The target was the single-stranded DNA-binding protein of Micrococcus terreus, or possibly one domain of it. Proteins of this family coat and protect DNA strands exposed during replication and repair. The site lay mostly on beta strands, where nonpolar side chains sat close to both basic and acidic ones.

Target sequence: MAFVGDKTVSGYLVDDPKEVTTRSHKQMVVARLAENRRVMDRETQQWKDGPTTFYDVAVEMRREQLAQNTLASLRKGAHVVVTGGHHVEPVIVNEEPRLNHHIWAKDIAVSLAHTQVQLPAREAEHEPGLDAQDIARQQGQDWGWNPGQDWGGPGR

Starting binder, an 85-residue miniprotein: SSYKYYLSRLKRRLKRLLDSVKIADFSDSDDKPIAIVLIKEILKEVDKVIESGSSPSAIKTIMLLIKLLNEILKKNGNPVFKFDD

The predicted pose of the binder on its target:
């Protein structure tokens, strides 16, 4: 298996994530991801569906929180963004050479381009009344985006 | 002997291909690092054959890996690599 580089892939899970034990007795959470990309047809200059690429996504159990959250939160059909180390493995399947794609996940996120999510309610803010004192300034400094605007520094 | 000459030439041609691929245009930029890795894997298989001697199965493995590489090169508008050149 050969390391290609860090990669980010968007797609959907073809099956529920599951916990497995490898032949080397390591536990991990695994999921199979189907990536559907659109590609530019060079001849027609039109976007078309590209071939589906499958990735075997693995979360090592040393990433305990990610592994448990994956099992608890995701199911078949979930649209996700996965980031991690990309590896390829050439194999022979039915006498044809194929590449198996693996990602050792550093993170798995729900894709908001495809899915709404509900976040847990948070505890009440400390000193919530301070925000109300800026009403006049907020009315005169609306956050509309304009080309060349002089948005202040990195504050937020 | 003549087998070693052929394999040494194949190895040199693959190293030149690797250098060419590193600077080539790929229409799918995700495919370039995969092509680079495939060339490196083919070079490893060639080295095994040089060290351990040839077999029909070892040569077949190299040809199949070159087939994978050529599918990627062709998809991206790049010249294919001929095993028996």
């Amino acid at each position: 298996m050969a390391f290609v580089g860090d990669k980010t892939v968007s797609g959907y899970l073809v099956d529920d994530p599951k916990e497995v034990t490898t032949r080397s007795h390591k536990q991990m959470v695994v999921a199979r991801l189907a990536e559907n990309r659109r590609v530019m047809d060079r001849e027609t200059q039109q976007w078309k569906d590209g071939p589906t690429t499958f990735y075997d996504v693995a979360v090592e159990m040393r990433r305990e929180q990610l592994a448990q959250n994956t099992l608890a939160s995701l199911r078949k059909g979930a649209h996700v963004v996965v980031t991690g180390g990309h590896h390829v493995e050439p194999v022979i399947v039915n006498e044809e050479p194929r590449l198996n794609h693996h990602i050792w996940a550093k993170d798995i996120a729900v894709s908001l381009a495809h899915t709404q999510v509900q976040l847990p309610a948070r505890e009440a803010e400390h000193e919530p009344g301070l925000d109300a004192q800026d009403i006049a300034r907020q009315q005169g400094q609306d956050w509309g985006w304009n080309p060349g605007q002089d948005w202040g520094g990195p504050g937020r | 002997s003549s087998y070693k000459y052929y394999l040494s030439r194949l190895k040199r041609r693959l190293k030149r291909l690797l250098d060419s691929v590193k600077i080539a245009d790929f229409s799918d930029s995700d495919d370039k690092p995969i092509a680079i890795v495939l060339i490196k894997e083919i070079l490893k298989e060639v080295d095994k054959v040089i060290e351990s001697g040839s077999s029909p199965s070892a040569i077949k493995t190299i040809m199949l890996l070159i087939k994978l590489l050529n599918e990627i090169l062709k998809k991206n508008g790049n010249p294919v690599f001929k095993f028996d050149d």

All structures and binding outcomes described here came from a prediction model, and none was measured.

The binder met the site with its second and third helices. Its D28, in a loop, and D30, in helix 2, paired with basic target residues, while P33, I34, V37 and E41 lay against the target's A2, V4 and H86. In helix 3, L64, L65, K67 and L68 covered the target segment from P90 to L99. Each step made a pair of substitutions in the running best and was judged against it.

## Step 1: D30->W and L65->V

The binder's D30 had formed salt bridges with target K7 and R37, and its L65 had rested on target P90. With tryptophan and valine in their places, the design was predicted to bind more weakly and was set aside. W30 lay against K7 but could not pair with its charge. V65 still reached P90, while binder P33 lost touch with target V4. The missing negative charge was a plausible cause, although the shorter side chain at 65 may have contributed.

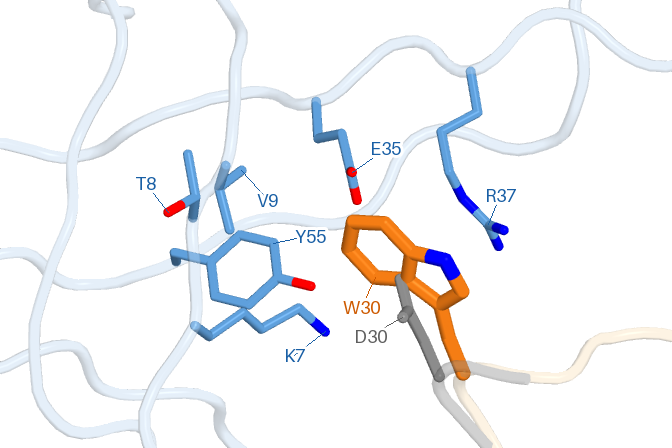
D30->W near target K7, E35, R37 and Y55, with the old side chain in gray, the new one in orange and target residues in blue. These views use one predicted model apiece and draw its polar contacts as dashes; the discussion ignores those that don't recur across predictions.

## Step 2: P33->N and L64->I

On helix 2, P33 had touched target V4; on helix 3, L64 had covered target I92 and P97. The pair was predicted to impair binding, so the start remained the running best. I64 kept the same partners and binder I34 gained contact with V4, but N33 only grazed that valine. A polar amide probably suited the nonpolar spot less well than proline, though the altered branching at 64 could also have mattered.

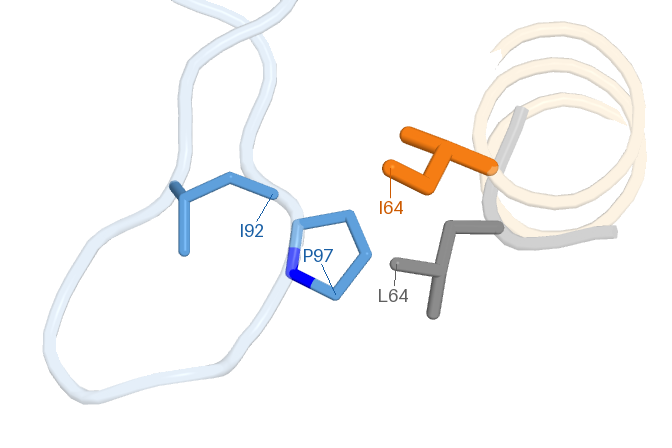
L64->I beside target I92 and P97.

## Step 3: D28->E and L68->D

The binder's D28 had been paired with target R37, and L68 had nestled against target P97, R98 and L99. By the model, the variant was far less likely to bind, and it was dropped. It could not be placed reliably on the target, leaving no new contacts to interpret. Putting a carboxylate where leucine had packed would be expected to carry a cost in shed water, but the longer acid at 28 could not be cleared of blame.

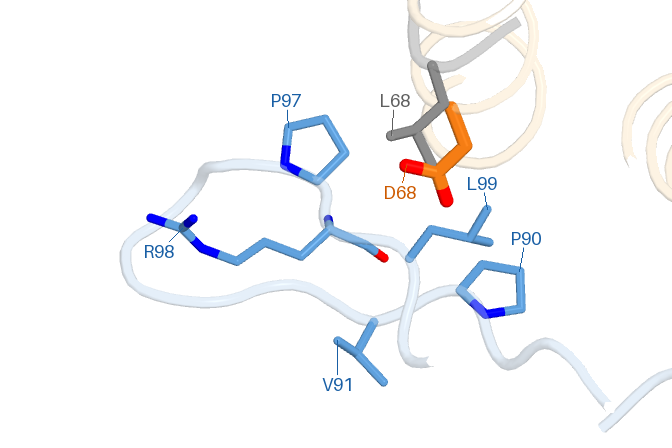
L68->D near target P90, P97, R98 and L99.

## Step 4: E41->L and L68->F

Here binder E41, which had leaned on target A2, changed along with L68, the partner of target P97, R98 and L99. These substitutions were predicted to destabilize the complex greatly and were not kept. L41 still touched A2. F68 held P97 and R98 and reached P90 and V91, but no longer met L99. The salt bridge from binder K67 to target E96 disappeared, as did the contact of P33 with V4. The rigid ring may have shifted the binder, which would suggest that hydrophobicity alone was insufficient at 68.

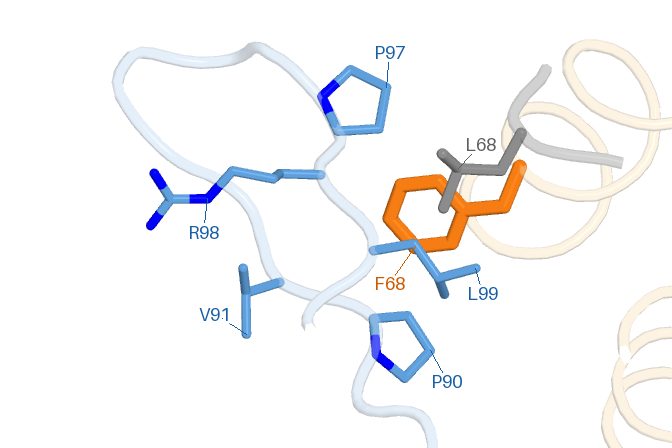
L68->F among target P90, V91, P97, R98 and L99.

## Step 5: D28->S and E41->D

Both substitutions shortened a binder side chain, one that had paired with target R37 and one that had touched target A2. The design was predicted to bind much more weakly, and the running best stood. S28 found no lasting partner, and D41 left A2 and merely brushed target P90. Losing the salt bridge offered one explanation; a carboxylate held close to the helix beside nonpolar surface offered another.

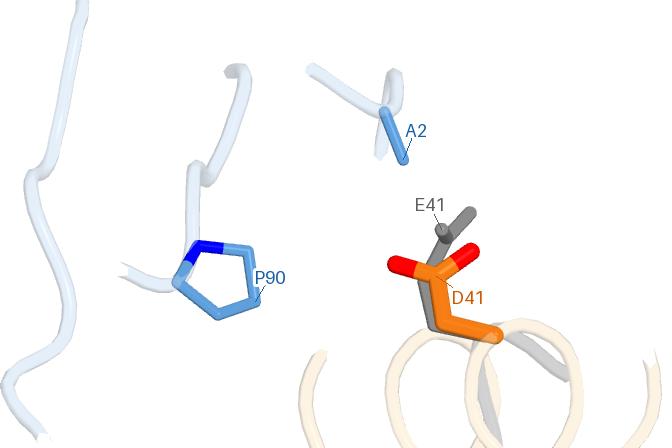
E41->D near target A2 and P90.

## Step 6: L64->I and L68->E

These helix 3 leucines had shared target P97, with L64 also touching I92 and L68 touching R98 and L99. Replacing them was predicted to impair binding severely, and neither change was retained. E68 kept the leucine's partners, added P90 and formed a hydrogen bond to the backbone of R98, while binder I34 picked up target V4. However, I64 lost P97, and binder K67 lost its salt bridge to target E96. The added contacts apparently could not repay those losses and the cost of a charge on largely nonpolar surface.

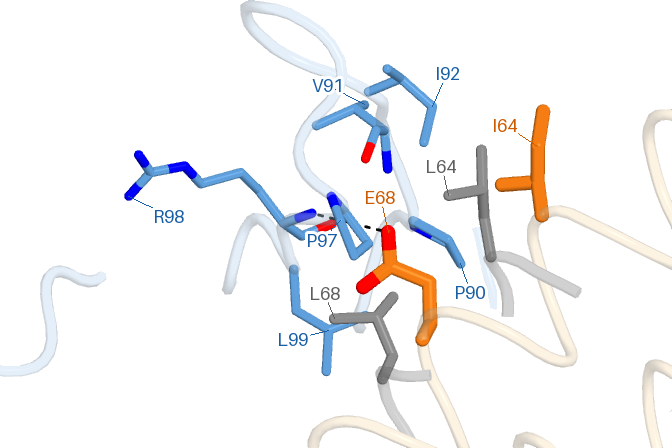
L68->E and L64->I facing target P90, I92, P97, R98 and L99.

## Step 7: S27->I and K67->G

The binder's loop residue S27 had only skimmed target R42, whereas K67 had paired with target E96 and lain across P97. The model rated the variant much less likely to bind, so it was discarded. Neither new residue held a contact, and binder E41 came away from target A2. Glycine removed both a charge and a packing surface, and it tends to loosen helices. That made it the likelier cause, although it was not tested alone.

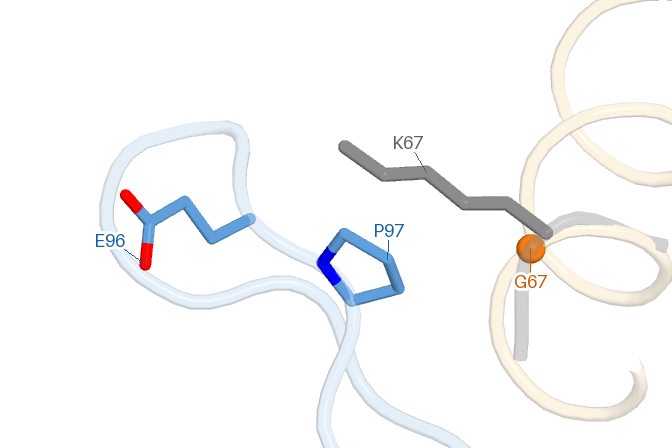
K67->G opposite target E96 and P97.

## Step 8: P33->V and L64->I

This step revisited the binder residues of step 2, the proline on target V4 and the leucine on target I92 and P97. The design was predicted to bind far more weakly and was not adopted. No dependable arrangement of the complex emerged. Since step 2 shared I64, valine appeared less suitable than asparagine at 33 in this setting, a difference that the contacts did not explain.

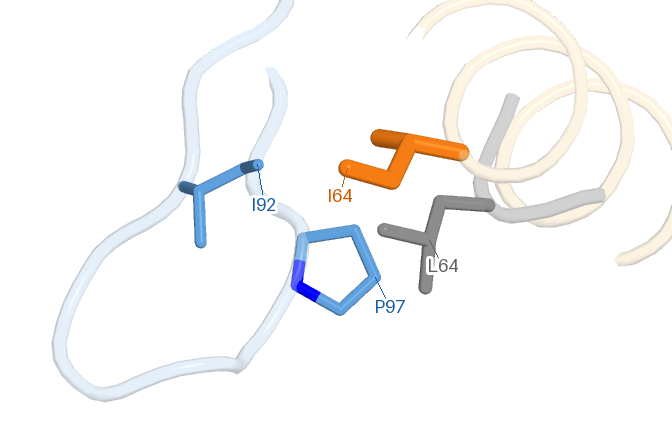
L64->I with target I92 and P97.

## Step 9: I62->V and E71->R

Neither I62 nor E71, both in the binder's helix 3, had made a lasting contact with the target. The variant was predicted to bind more tightly and became the running best, carrying both substitutions forward. V62 remained out of contact, but R71 formed a salt bridge with target E96, lay on P97 and donated a hydrogen bond to its backbone. Binder I34 also gained target V4. Exchanging an acid for a long, basic side chain near E96 probably explained the gain, though an indirect effect of V62 remained possible.

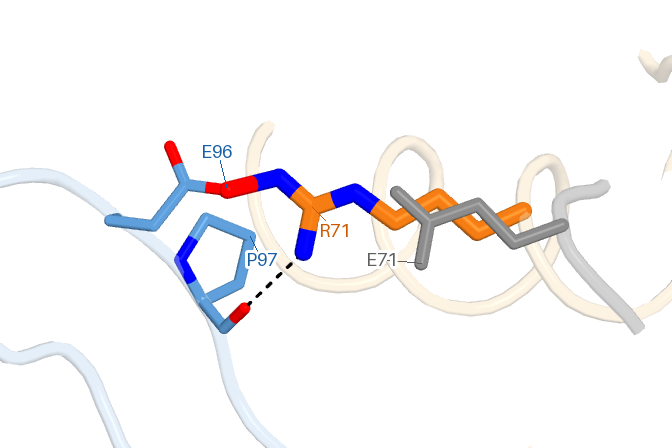
E71->R beside target E96 and P97.

## Step 10: P33->I and E41->Y

In helix 2, P33 had rested on target V4 and E41 on target A2. Predicted binding was essentially unchanged, and the step 9 design stayed the running best. I33 kept V4, while Y41 settled on target P90. Elsewhere, binder D30, I34 and T61 gained contact with target V4, L99 and I92, respectively. In exchange, D30 lost its salt bridge to R37, I34 left H86 and V37 left V4. The gains and losses seemed to cancel.

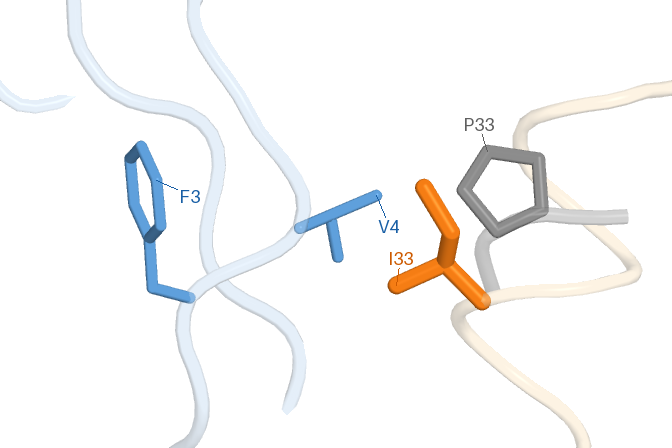
P33->I near target F3 and V4.

## Step 11: I34->F and L68->R

In the running best, I34 had fitted against target V4, H86 and V88, and L68 against target P90, P97, R98 and L99. The substitutions were predicted to destabilize the complex severely and were rejected. The model gave no trustworthy placement for this binder. An aromatic ring may have crowded the space at 34, and arginine brought a charge to the mostly nonpolar site at 68; either could have been enough.

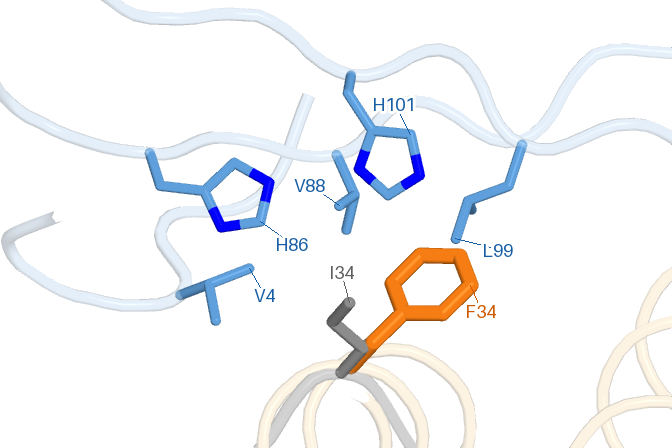
I34->F with target V4, H86, V88, L99 and H101, the variant laid onto the earlier design's pose.

## Step 12: D30->W and R71->F

Aromatic residues replaced binder D30, the partner of target K7 and R37, and R71, the partner of target E96 and P97. The result was far less likely to bind, by the model, and the running best was unchanged. W30 lay against K7 and R37 without salt bridges, and F71 made no stable contact. The drop exceeded that in step 1, which also included W30, consistent with charge pairing mattering at both positions.

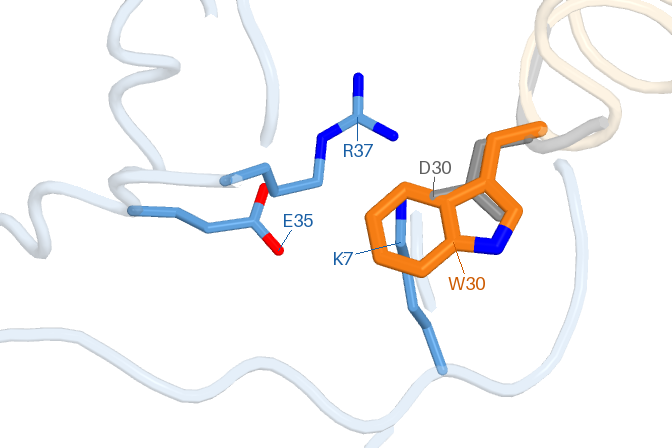
D30->W beside target K7, E35 and R37.

## Step 13: P33->Y and I34->M

These neighbors in helix 2 had both touched target V4, and I34 had also reached H86 and V88. The pair was predicted to impair binding greatly and was left behind. With no reliable model of the complex, the cause was uncertain. Tyrosine may have been too bulky at 33, or flexible methionine may have filled the space at 34 less well than isoleucine.

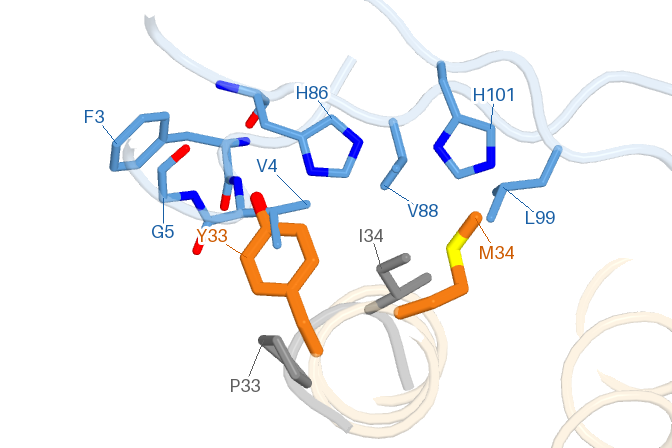
I34->M and P33->Y near target V4, H86, V88 and L99, the variant laid onto the earlier design's pose.

## Step 14: D30->E and E41->V

The binder's D30 had paired with target K7 and R37, and its E41 had lain on target A2. This design was predicted to improve binding and took over as the running best, with both substitutions kept. E30 preserved the salt bridges and also packed against R37, despite approaching the like charge of target E35. V41 only lightly touched A2 and P90. The longer acid may have fitted better, or removing a charge beside nonpolar residues may have helped; the step did not separate these effects.

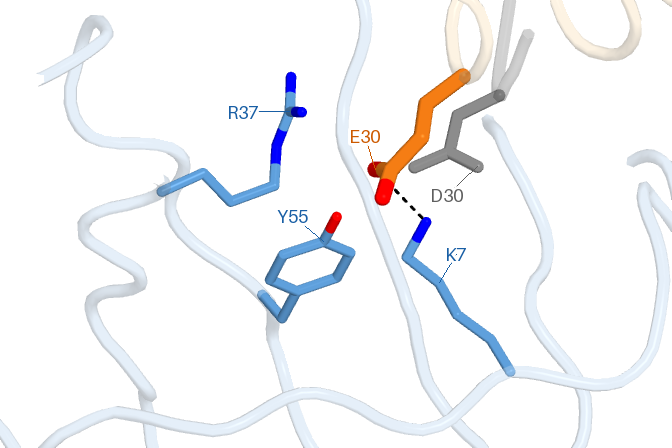
D30->E with target K7, R37 and Y55.

## Step 15: L38->W and V41->L

Binder L38 had just brushed target P90, and V41 had sat at the edge of target A2 and P90. With both enlarged, the design was predicted to bind much more weakly and was not kept. The model could not settle on a bound position. Tryptophan may have crowded the interface or disturbed the binder's own packing. Leucine at 41 had also accompanied a large loss in step 4, but size alone was an unlikely reason, since tyrosine had been accommodated there in step 10.

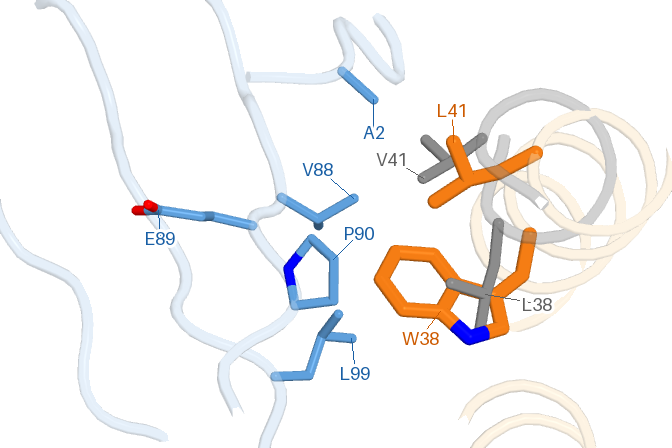
L38->W and V41->L near target A2, V88, P90 and L99.

## The resulting design

The best design overall came from step 14 and carried D30->E, E41->V, I62->V and E71->R.

Final sequence: SSYKYYLSRLKRRLKRLLDSVKIADFSDSEDKPIAIVLIKVILKEVDKVIESGSSPSAIKTVMLLIKLLNRILKKNGNPVFKFDD

It was predicted to bind much more tightly than the start, with a confidently modelled interface. Its K60, though never substituted, also formed a salt bridge with target E95.

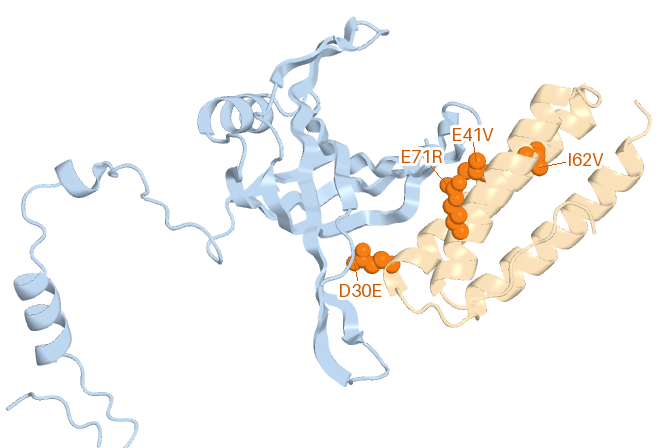
The whole final complex, with the target in pale blue, the binder in pale orange and the side chains that differ from the start as orange spheres.

## What the target asked of a binder

The predictions favored a nonpolar center flanked by complementary charges. On one side, they favored acids at binder positions 28 and 30 facing target K7 and R37, with aspartate at 28 and glutamate at 30 in the best design. On the other, they favored basic K60, K67 and R71 facing target E95 and E96. Between these, P33, I34 and V37 covered target V4 and its neighbors, while leucines at 64, 65 and 68 covered the strand surface from P90 to L99. Valine suited the margin at 41.

Because substitutions came in pairs, the warnings for individual positions remained inferences. The predictions argued against removing the paired charges, against aromatic residues at 30, 34, 38 and 71, and against isoleucine at 64. They most consistently favored keeping leucine at 68, where every replacement tried, whether acidic, basic or aromatic, accompanied a large loss in predicted binding.